# A nanobody on the helical face of an ABM domain

The surface this nanobody covers is a largely helical stretch of an ABM domain-containing protein from Cryptococcaceae, where acidic side chains sit among polar and hydrophobic ones. All structures and binding effects described here are predicted by computation, and none is an experimental measurement.

Target sequence: MSFVKYVAFIAKEGKRQELLDLILQIRDEVLANEPGTKLFHVVVDPENGEIITWQHYENDQALEDRHNGKTHGLWLEKKGELVGSFVSRKLPFA

Starting nanobody: QVQLQESGGGLVQAGGSLRLSCAASGNPRHFRLMGWYRQAPGKEREFVAAINIGLDTYYADSVKGRFTISRDNAKNTVYLQMNSLKPEDTAVYYCASIASGYWGQGTQVTVSS

Co-folded model of the target and the binder:
Amino acid sequence: MSFVKYVAFIAKEGKRQELLDLILQIRDEVLANEPGTKLFHVVVDPENGEIITWQHYENDQALEDRHNGKTHGLWLEKKGELVGSFVSRKLPFA
Amino acid sequence: QVQLQESGGGLVQAGGSLRLSCAASGNPRHFRLMGWYRQAPGKEREFVAAINIGLDTYYADSVKGRFTISRDNAKNTVYLQMNSLKPEDTAVYYCASIASGYWGQGTQVTVSS
Repeated sequence: MSFVKYVAFIAKEGKRQELLDLILQIRDEVLANEPGTKLFHVVVDPENGEIITWQHYENDQALEDRHNGKTHGLWLEKKGELVGSFVSRKLPFA
Repeated sequence: QVQLQESGGGLVQAGGSLRLSCAASGNPRHFRLMGWYRQAPGKEREFVAAINIGLDTYYADSVKGRFTISRDNAKNTVYLQMNSLKPEDTAVYYCASIASGYWGQGTQVTVSS
């Protein structure tokens, strides 16, 4: 059953643009190479600079494939120096 | 249904080397992206290194150039060669099946000055 991963990030001080650039690079690579990820939207809240993603996965296998892919390795490599805090939720469609 | 068993930890002087091993058993679908994390006392667990089935490697900046992750897919074993060790590398090191969320019990690495 398909679902959304909602993830909202606050970057470490001075790292917001670098974090945004990384997330956009990951989005582009995922959408090009991982058909189980149907949509990957990235927005920035202008009030607080929060980076919000909406990732639509066709099933649990698609999310597992996402987490086994090379883009996730790249994320792991950079996350610690860029992300200050985040909230992640897995949400069903109505 | 997955077991991860770390070994090779110990006490070493600064500048020394250790090699950690992680033997994996269970359903091989869980052994695609494998890695190492570490947790020092009073700190959160942090990423160290990862390797995928195709042998692409990824490292935290704090260990690049000093640590090397490798794997032997025939033995379902992942290795972490740690060189030029520093006291700040002191931690419990955990092997992980990253996407599936399985963890080993951890192996202590202590680097004395």

Numbering runs sequentially along each chain and follows no antibody scheme. Every swap is in the nanobody, and each trial builds on the running best.

## CDR1 and CDR3 around the target's Asn68

Trial 1 is H30K/A99G. His30 in CDR1 only grazes the target's Glu64, while Ala99 in CDR3 rests against the target's His67 and Asn68. Against the starting design, predicted binding is stronger. Lys30 forms a salt bridge with Glu64, replacing one from the nanobody's Arg29, and Gly99 touches the target only lightly. The nanobody's Leu33 now reaches the target's His72, and its Ser100 hydrogen-bonds to Glu64. A long, positive side chain suits that acid, and glycine may let CDR3 settle closer, though the credit cannot be divided. Both swaps carry forward.

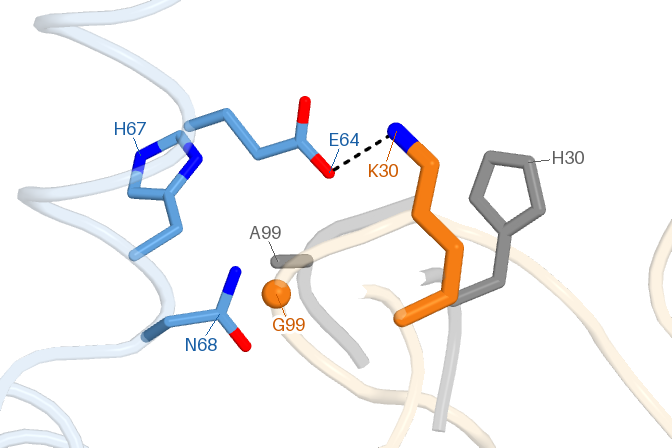
H30K and A99G near the target's Glu64, His67 and Asn68, with old side chains gray, new ones orange and target residues blue. Throughout, dashed lines are the polar contacts of just the one model drawn; the text goes by what most predictions agree on, which may be fewer bonds.

Trial 2 is G54D/G99S. Gly54 in CDR2 has no lasting contact, and Gly99 brushes the target's Glu64, His67 and Asn68. After these swaps, predicted affinity is lower. Asp54 finds no partner. Ser99 meets His67 and hydrogen-bonds to Asn68, but the nanobody's Arg32 loses its salt bridge to the target's Asp65. The new bond may not repay that disturbance.

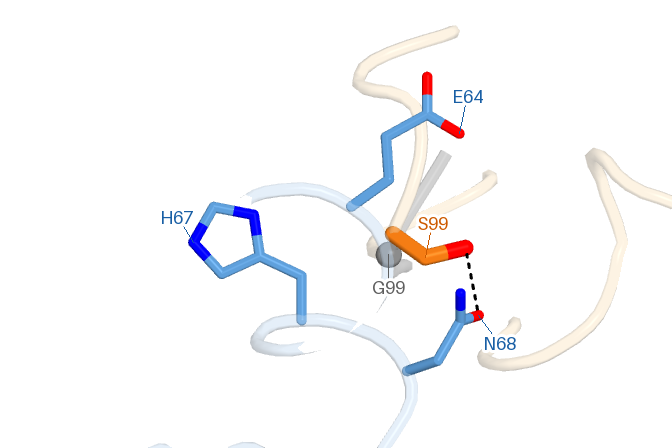
G99S beside the target's Glu64, His67 and Asn68.

Trial 3 is L33V/G99A. Leu33 in CDR1 touches the target's His72 and bonds through its backbone to Asn68, which Gly99 also skims. Introduce this pair and you get a large decline in predicted binding, with no reliable placement on the target. The starting design accommodates Ala99, so suspicion falls on valine, which is shorter than leucine and branches next to the backbone.

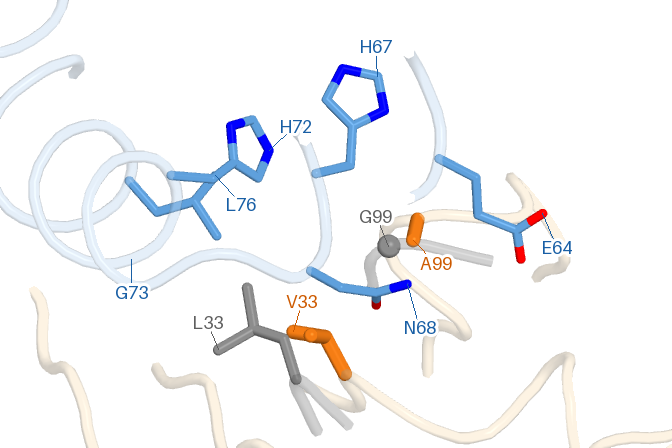
L33V and G99A with the target's Glu64, His67, Asn68, His72, Gly73 and Leu76.

## CDR2 and the flanking loops

Trial 4 is R29W/Y59D. Arg29 in CDR1 now has no steady partner, while the backbone of Tyr59 in CDR2 hydrogen-bonds to the target's Glu77. I read the prediction as a large loss for binding. No dependable pose emerges. Aspartate near Glu77 could be repelled, and the pair also removes a positive charge near an acidic surface.

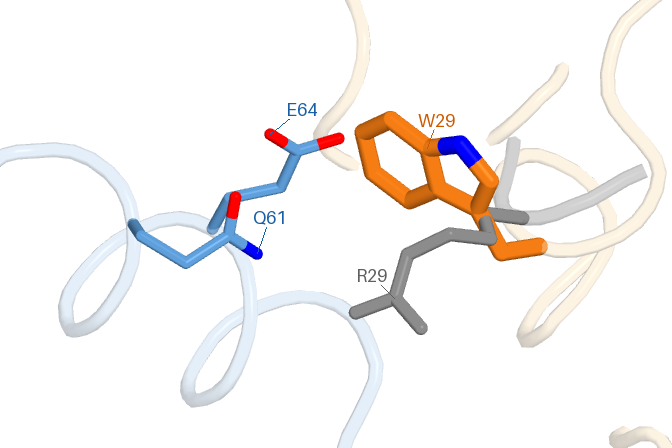
R29W laid onto the earlier pose, near the target's Gln61 and Glu64.

Trial 5 is Y58V/Y59K. Tyr58 in CDR2 lies across the target's Gly73, Leu74 and Glu77, next to Tyr59's backbone bond. Compared with the running best, predicted binding is far weaker, and the docking is uncertain. Glycine leaves an open patch on a helix that a flat ring can cover, and valine probably cannot fill it.

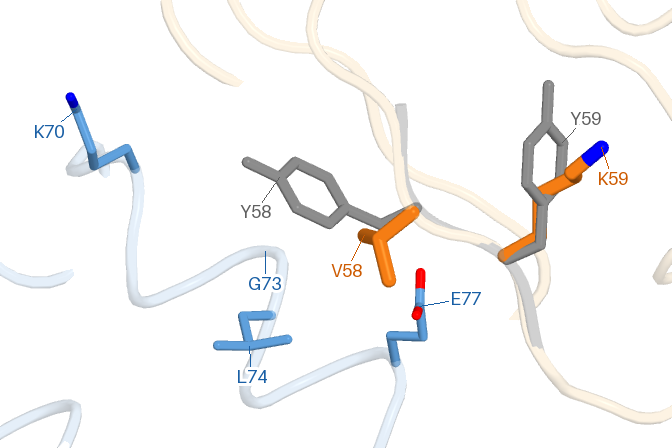
Y58V and Y59K laid onto the earlier pose, with the target's Lys70, Gly73, Leu74 and Glu77.

Trial 6 is R32N/N52G. Arg32 in CDR1 pairs with the target's Asp65 and leans on Asn68; Asn52 in CDR2 has no steady contact. With these swaps, computed affinity is much lower, and no convincing complex forms. Asparagine cannot keep the salt bridge and glycine may loosen CDR2, but the cause remains open.

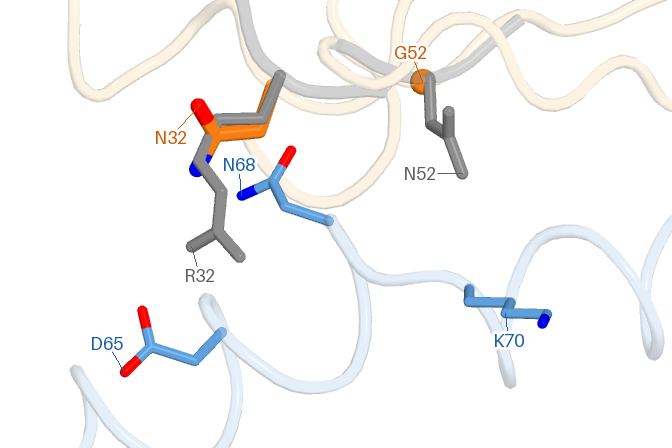
R32N and N52G near the target's Asp65, Asn68 and Lys70.

Trial 7 is L33S/G99N. Leu33 contacts the target's Asn68 and His72, and Gly99 sits lightly by Glu64, His67 and Asn68. Make these swaps and predicted binding declines sharply. Ser33 keeps the Asn68 bond and adds one to the His67 backbone but leaves His72, while Asn99 makes only faint contact. The nanobody's Arg32, Tyr58 and Lys64 all lose some packing. An extra hydrogen bond seems a poor substitute for hydrophobic bulk.

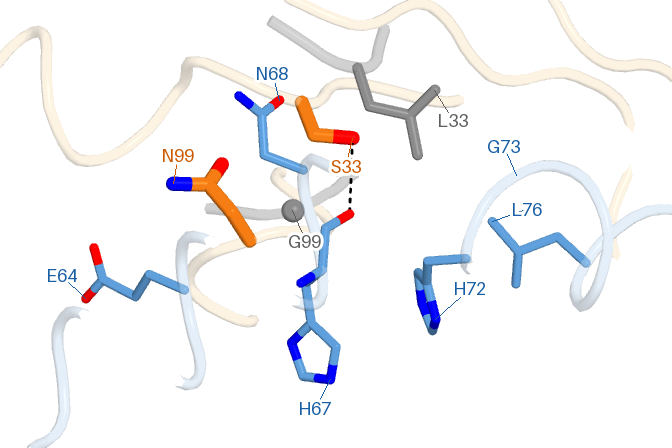
L33S and G99N with the target's Glu64, His67, Asn68, His72, Gly73 and Leu76.

Trial 8 is Y58D/Y59H, replacing the ring over the target's Gly73 and Leu74 and the neighbor whose backbone binds Glu77. As I see it, this is a heavy predicted loss. The nanobody finds no trustworthy position. Asp58 would both uncover the helix and bring a negative charge toward Glu77.

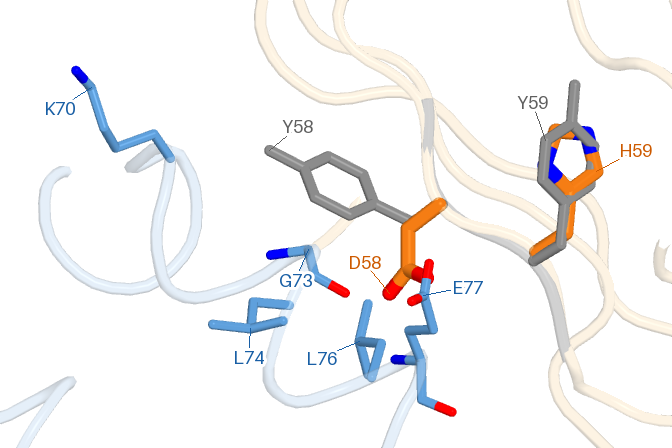
Y58D and Y59H laid onto the earlier pose, with the target's Lys70, Gly73, Leu74, Leu76 and Glu77.

Trial 9 is Y58K/S100P. Tyr58 covers the helix at the target's Gly73, and Ser100 in CDR3 hydrogen-bonds to Glu64. Relative to the running best, modelled binding is far weaker, without a settled pose. Lysine could complement the target's Glu77 but lacks a flat face, and proline removes the hydroxyl while constraining CDR3.

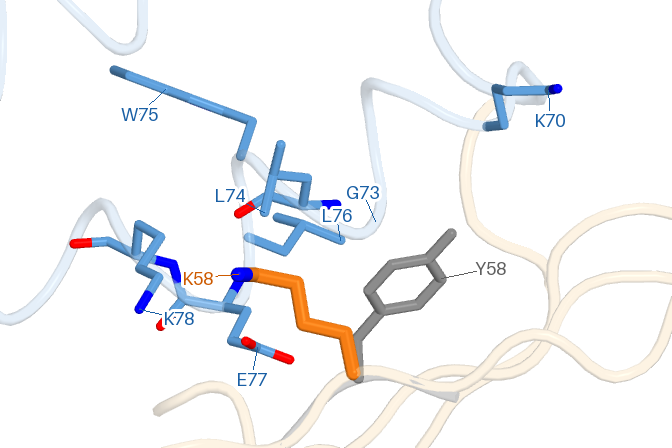
Y58K laid onto the earlier pose, along the target's helix from Lys70 to Lys78.

Trial 10 is Y59F/S100H. Tyr59 and Ser100 hydrogen-bond to the target's Glu77 and Glu64, respectively. Afterward, predicted affinity is much lower and the placement is unreliable. Phenylalanine should still be able to make a backbone bond, so the contacts do not readily explain a loss this large.

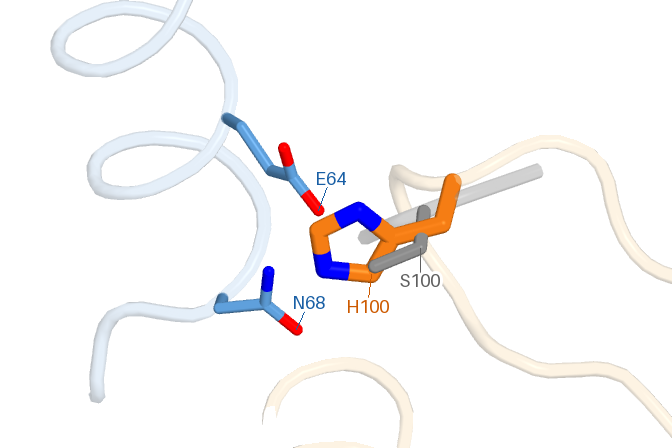
S100H laid onto the earlier pose, near the target's Glu64 and Asn68.

Trial 11 is R32N/Y58R. Arg32 engages the target's Asp65 and Asn68, and Tyr58 spans Gly73, Leu74 and Glu77. Introduce both and the prediction shows a steep decline, with no credible docking. Every replacement of Tyr58 has fared badly, which suggests the ring matters, although each came with another swap.

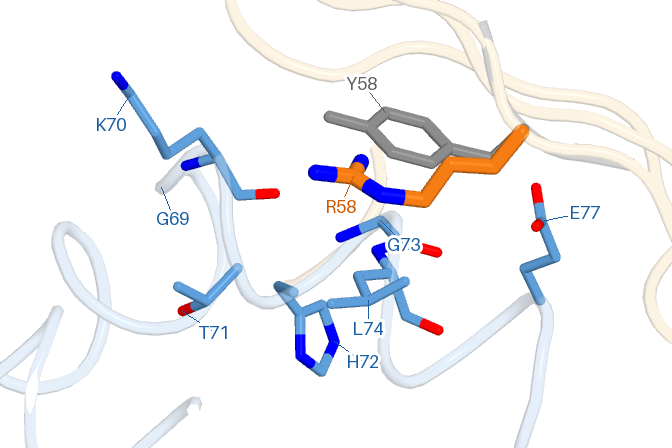
Y58R laid onto the earlier pose, beside the target's Gly69 through Leu74 and Glu77.

## The loops facing the target's Glu64 and His72

Trial 12 is G99Y/S100T. Gly99 skims the target's Glu64, His67 and Asn68, and Ser100 bonds to Glu64. I take the predicted result as a major loss. Tyr99 lies against His67 and hydrogen-bonds to His72, Thr100 loses contact, and the whole nanobody shifts. New polar contacts appear, but the salt bridges from Lys30 to Glu64 and from Arg32 to Asp65 break. The ring probably needs more room than the earlier pose offers.

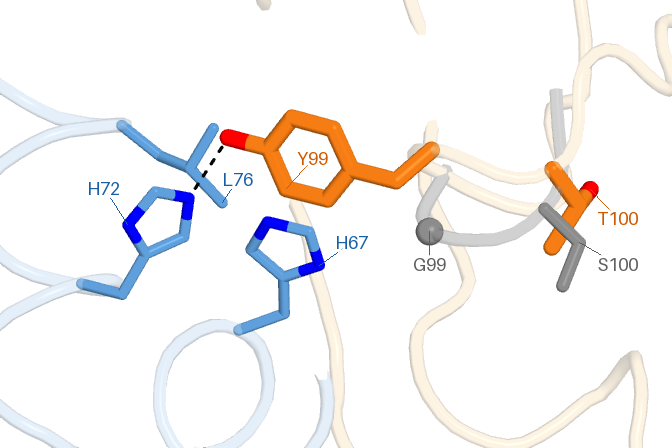
G99Y and S100T with the target's His67, His72 and Leu76, the old binder laid onto the new pose.

Trial 13 is L33T/G99V. Leu33 meets the target's Asn68 and His72, while Gly99 hardly touches the surface. Against the running best, predicted binding is much weaker, and no pose is well supported. Both new residues branch close to the backbone, which may cost reach at position 33 and crowd position 99.

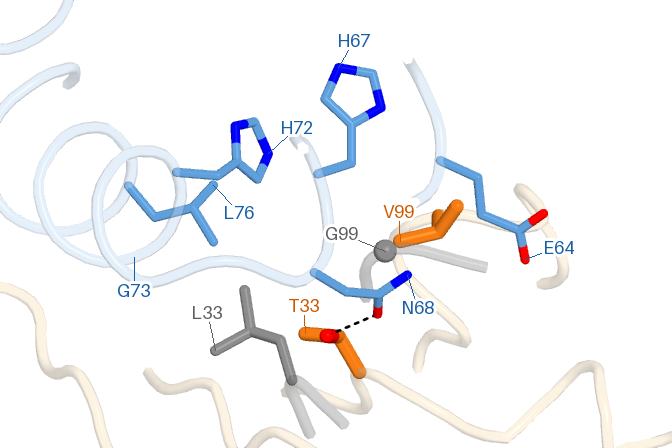
L33T and G99V with the target's Glu64, His67, Asn68, His72, Gly73 and Leu76.

Trial 14 is R32S/S100R. Arg32 pairs with the target's Asp65, and Ser100 bonds to Glu64. After the swaps, expected affinity is far lower. Ser32 and Arg100 both engage Glu64, but Lys30 loses its bridge there. Leu33 moves toward the target's His67, giving up His72 and its bond to Asn68. Competition for one acid may pull CDR1 out of place.

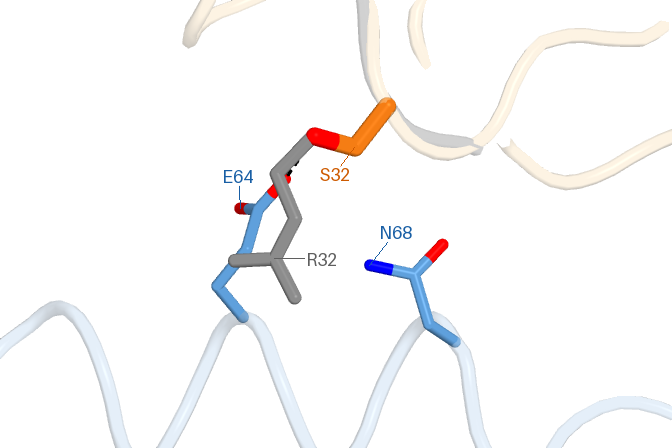
R32S near the target's Glu64 and Asn68, the old binder laid onto the new pose.

Trial 15 is R32G/L33M. Arg32 contacts the target's Asp65 and Asn68, and Leu33 contacts Asn68 and His72. Introduce this pair and you get an improvement in predicted binding. Gly32 only brushes Asn68, while Met33 keeps the backbone bond and nestles against that residue. The nanobody's Asp56 gains a salt bridge to the target's Lys70, although Ser100 loses its hydrogen bond.

The Asp65 bridge is thus dispensable here. Glycine may permit a loop shape that asparagine and serine do not, and methionine offers flexible hydrophobic bulk, but neither is tested alone. Both swaps join the running best.

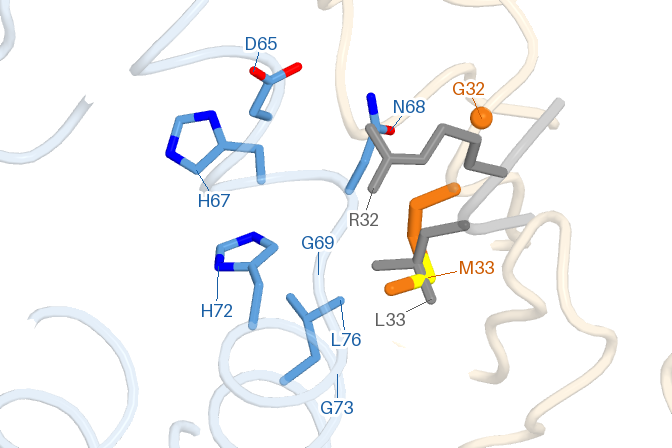
R32G and L33M with the target's Asp65, His67, Asn68, Gly69, His72, Gly73 and Leu76.

## Around the target's Leu76 and Glu77

Trial 16 is T57E/I98S. Thr57 in CDR2 grazes the target's Glu77, and Ile98 in CDR3 sits against Leu76. To my eye, the prediction is a loss for binding. Glu57 still makes little contact, and Ser98 trades Leu76 for a hydrogen bond to the target's His72. The nanobody's Asn52 and Ile53 gain bonds to Asn68, but its Asp56 and Lys64 lose their salt bridges. Lost hydrophobic contact and an added acid near Glu77 are both plausible causes.

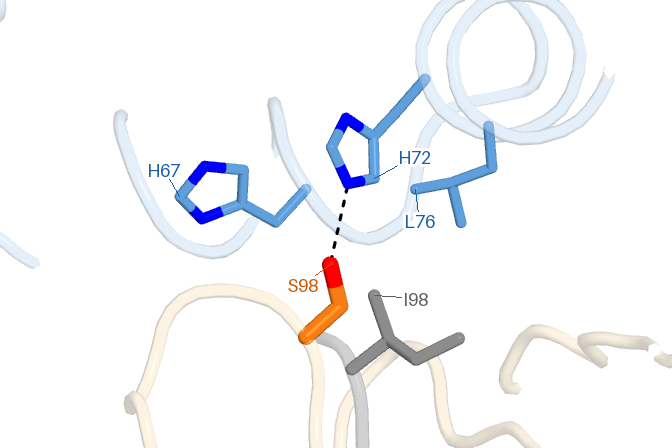
I98S with the target's His67, His72 and Leu76.

Trial 17 is Y59N/S100Y. Tyr59 bonds through its backbone to the target's Glu77, and Ser100 now only skims Glu64. Compared with the running best, predicted binding is weaker. Asn59 preserves the bond, Tyr100 rests on Glu64 and Asn68, and Met33 reaches the target's Gly73. These contacts do not explain the decline, though the Tyr59 ring may help support its own loop.

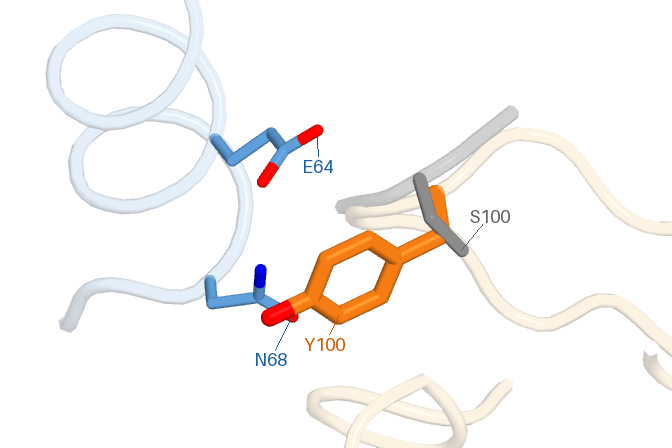
S100Y beside the target's Glu64 and Asn68.

## The whole interface

The best design comes from trial 15 and carries H30K/R32G/L33M/A99G. It is predicted to bind far better than the start, with moderate confidence in the modelled interface.

Final nanobody: QVQLQESGGGLVQAGGSLRLSCAASGNPRKFGMMGWYRQAPGKEREFVAAINIGLDTYYADSVKGRFTISRDNAKNTVYLQMNSLKPEDTAVYYCASIGSGYWGQGTQVTVSS

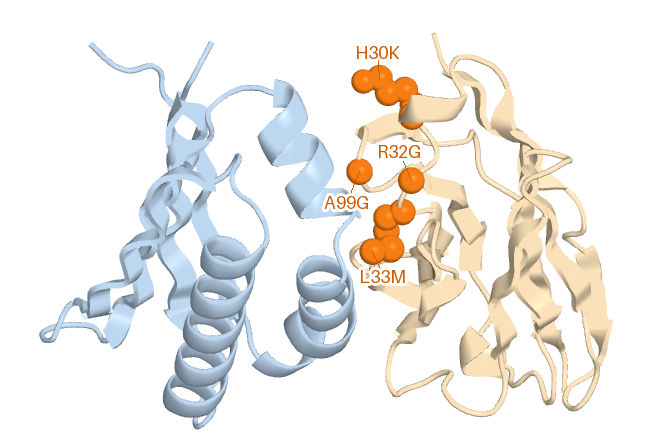
The final complex, with the target pale blue, the nanobody pale orange and side chains that differ from the start as orange spheres.

The predictions favor a binder with well-placed charges: Lys30 for the target's Glu64, Asp56 for its Lys70, and framework Lys64 for its Glu77. Between them, they favor a long hydrophobic residue at position 33, with its backbone bonded to the target's Asn68, and glycine at positions 32 and 99. The Tyr58 ring covers the target's Gly73, Tyr59 bonds through its backbone to Glu77, and hydrophobic Ile98 and framework Phe47 meet Leu76.

Because the swaps come in pairs, advice on any single position is an inference. The predictions argue against short side chains at 33, bulk at 99 or 100, replacing either CDR2 tyrosine, adding acids near the target's Glu77, and trading hydrophobic contact for an extra hydrogen bond.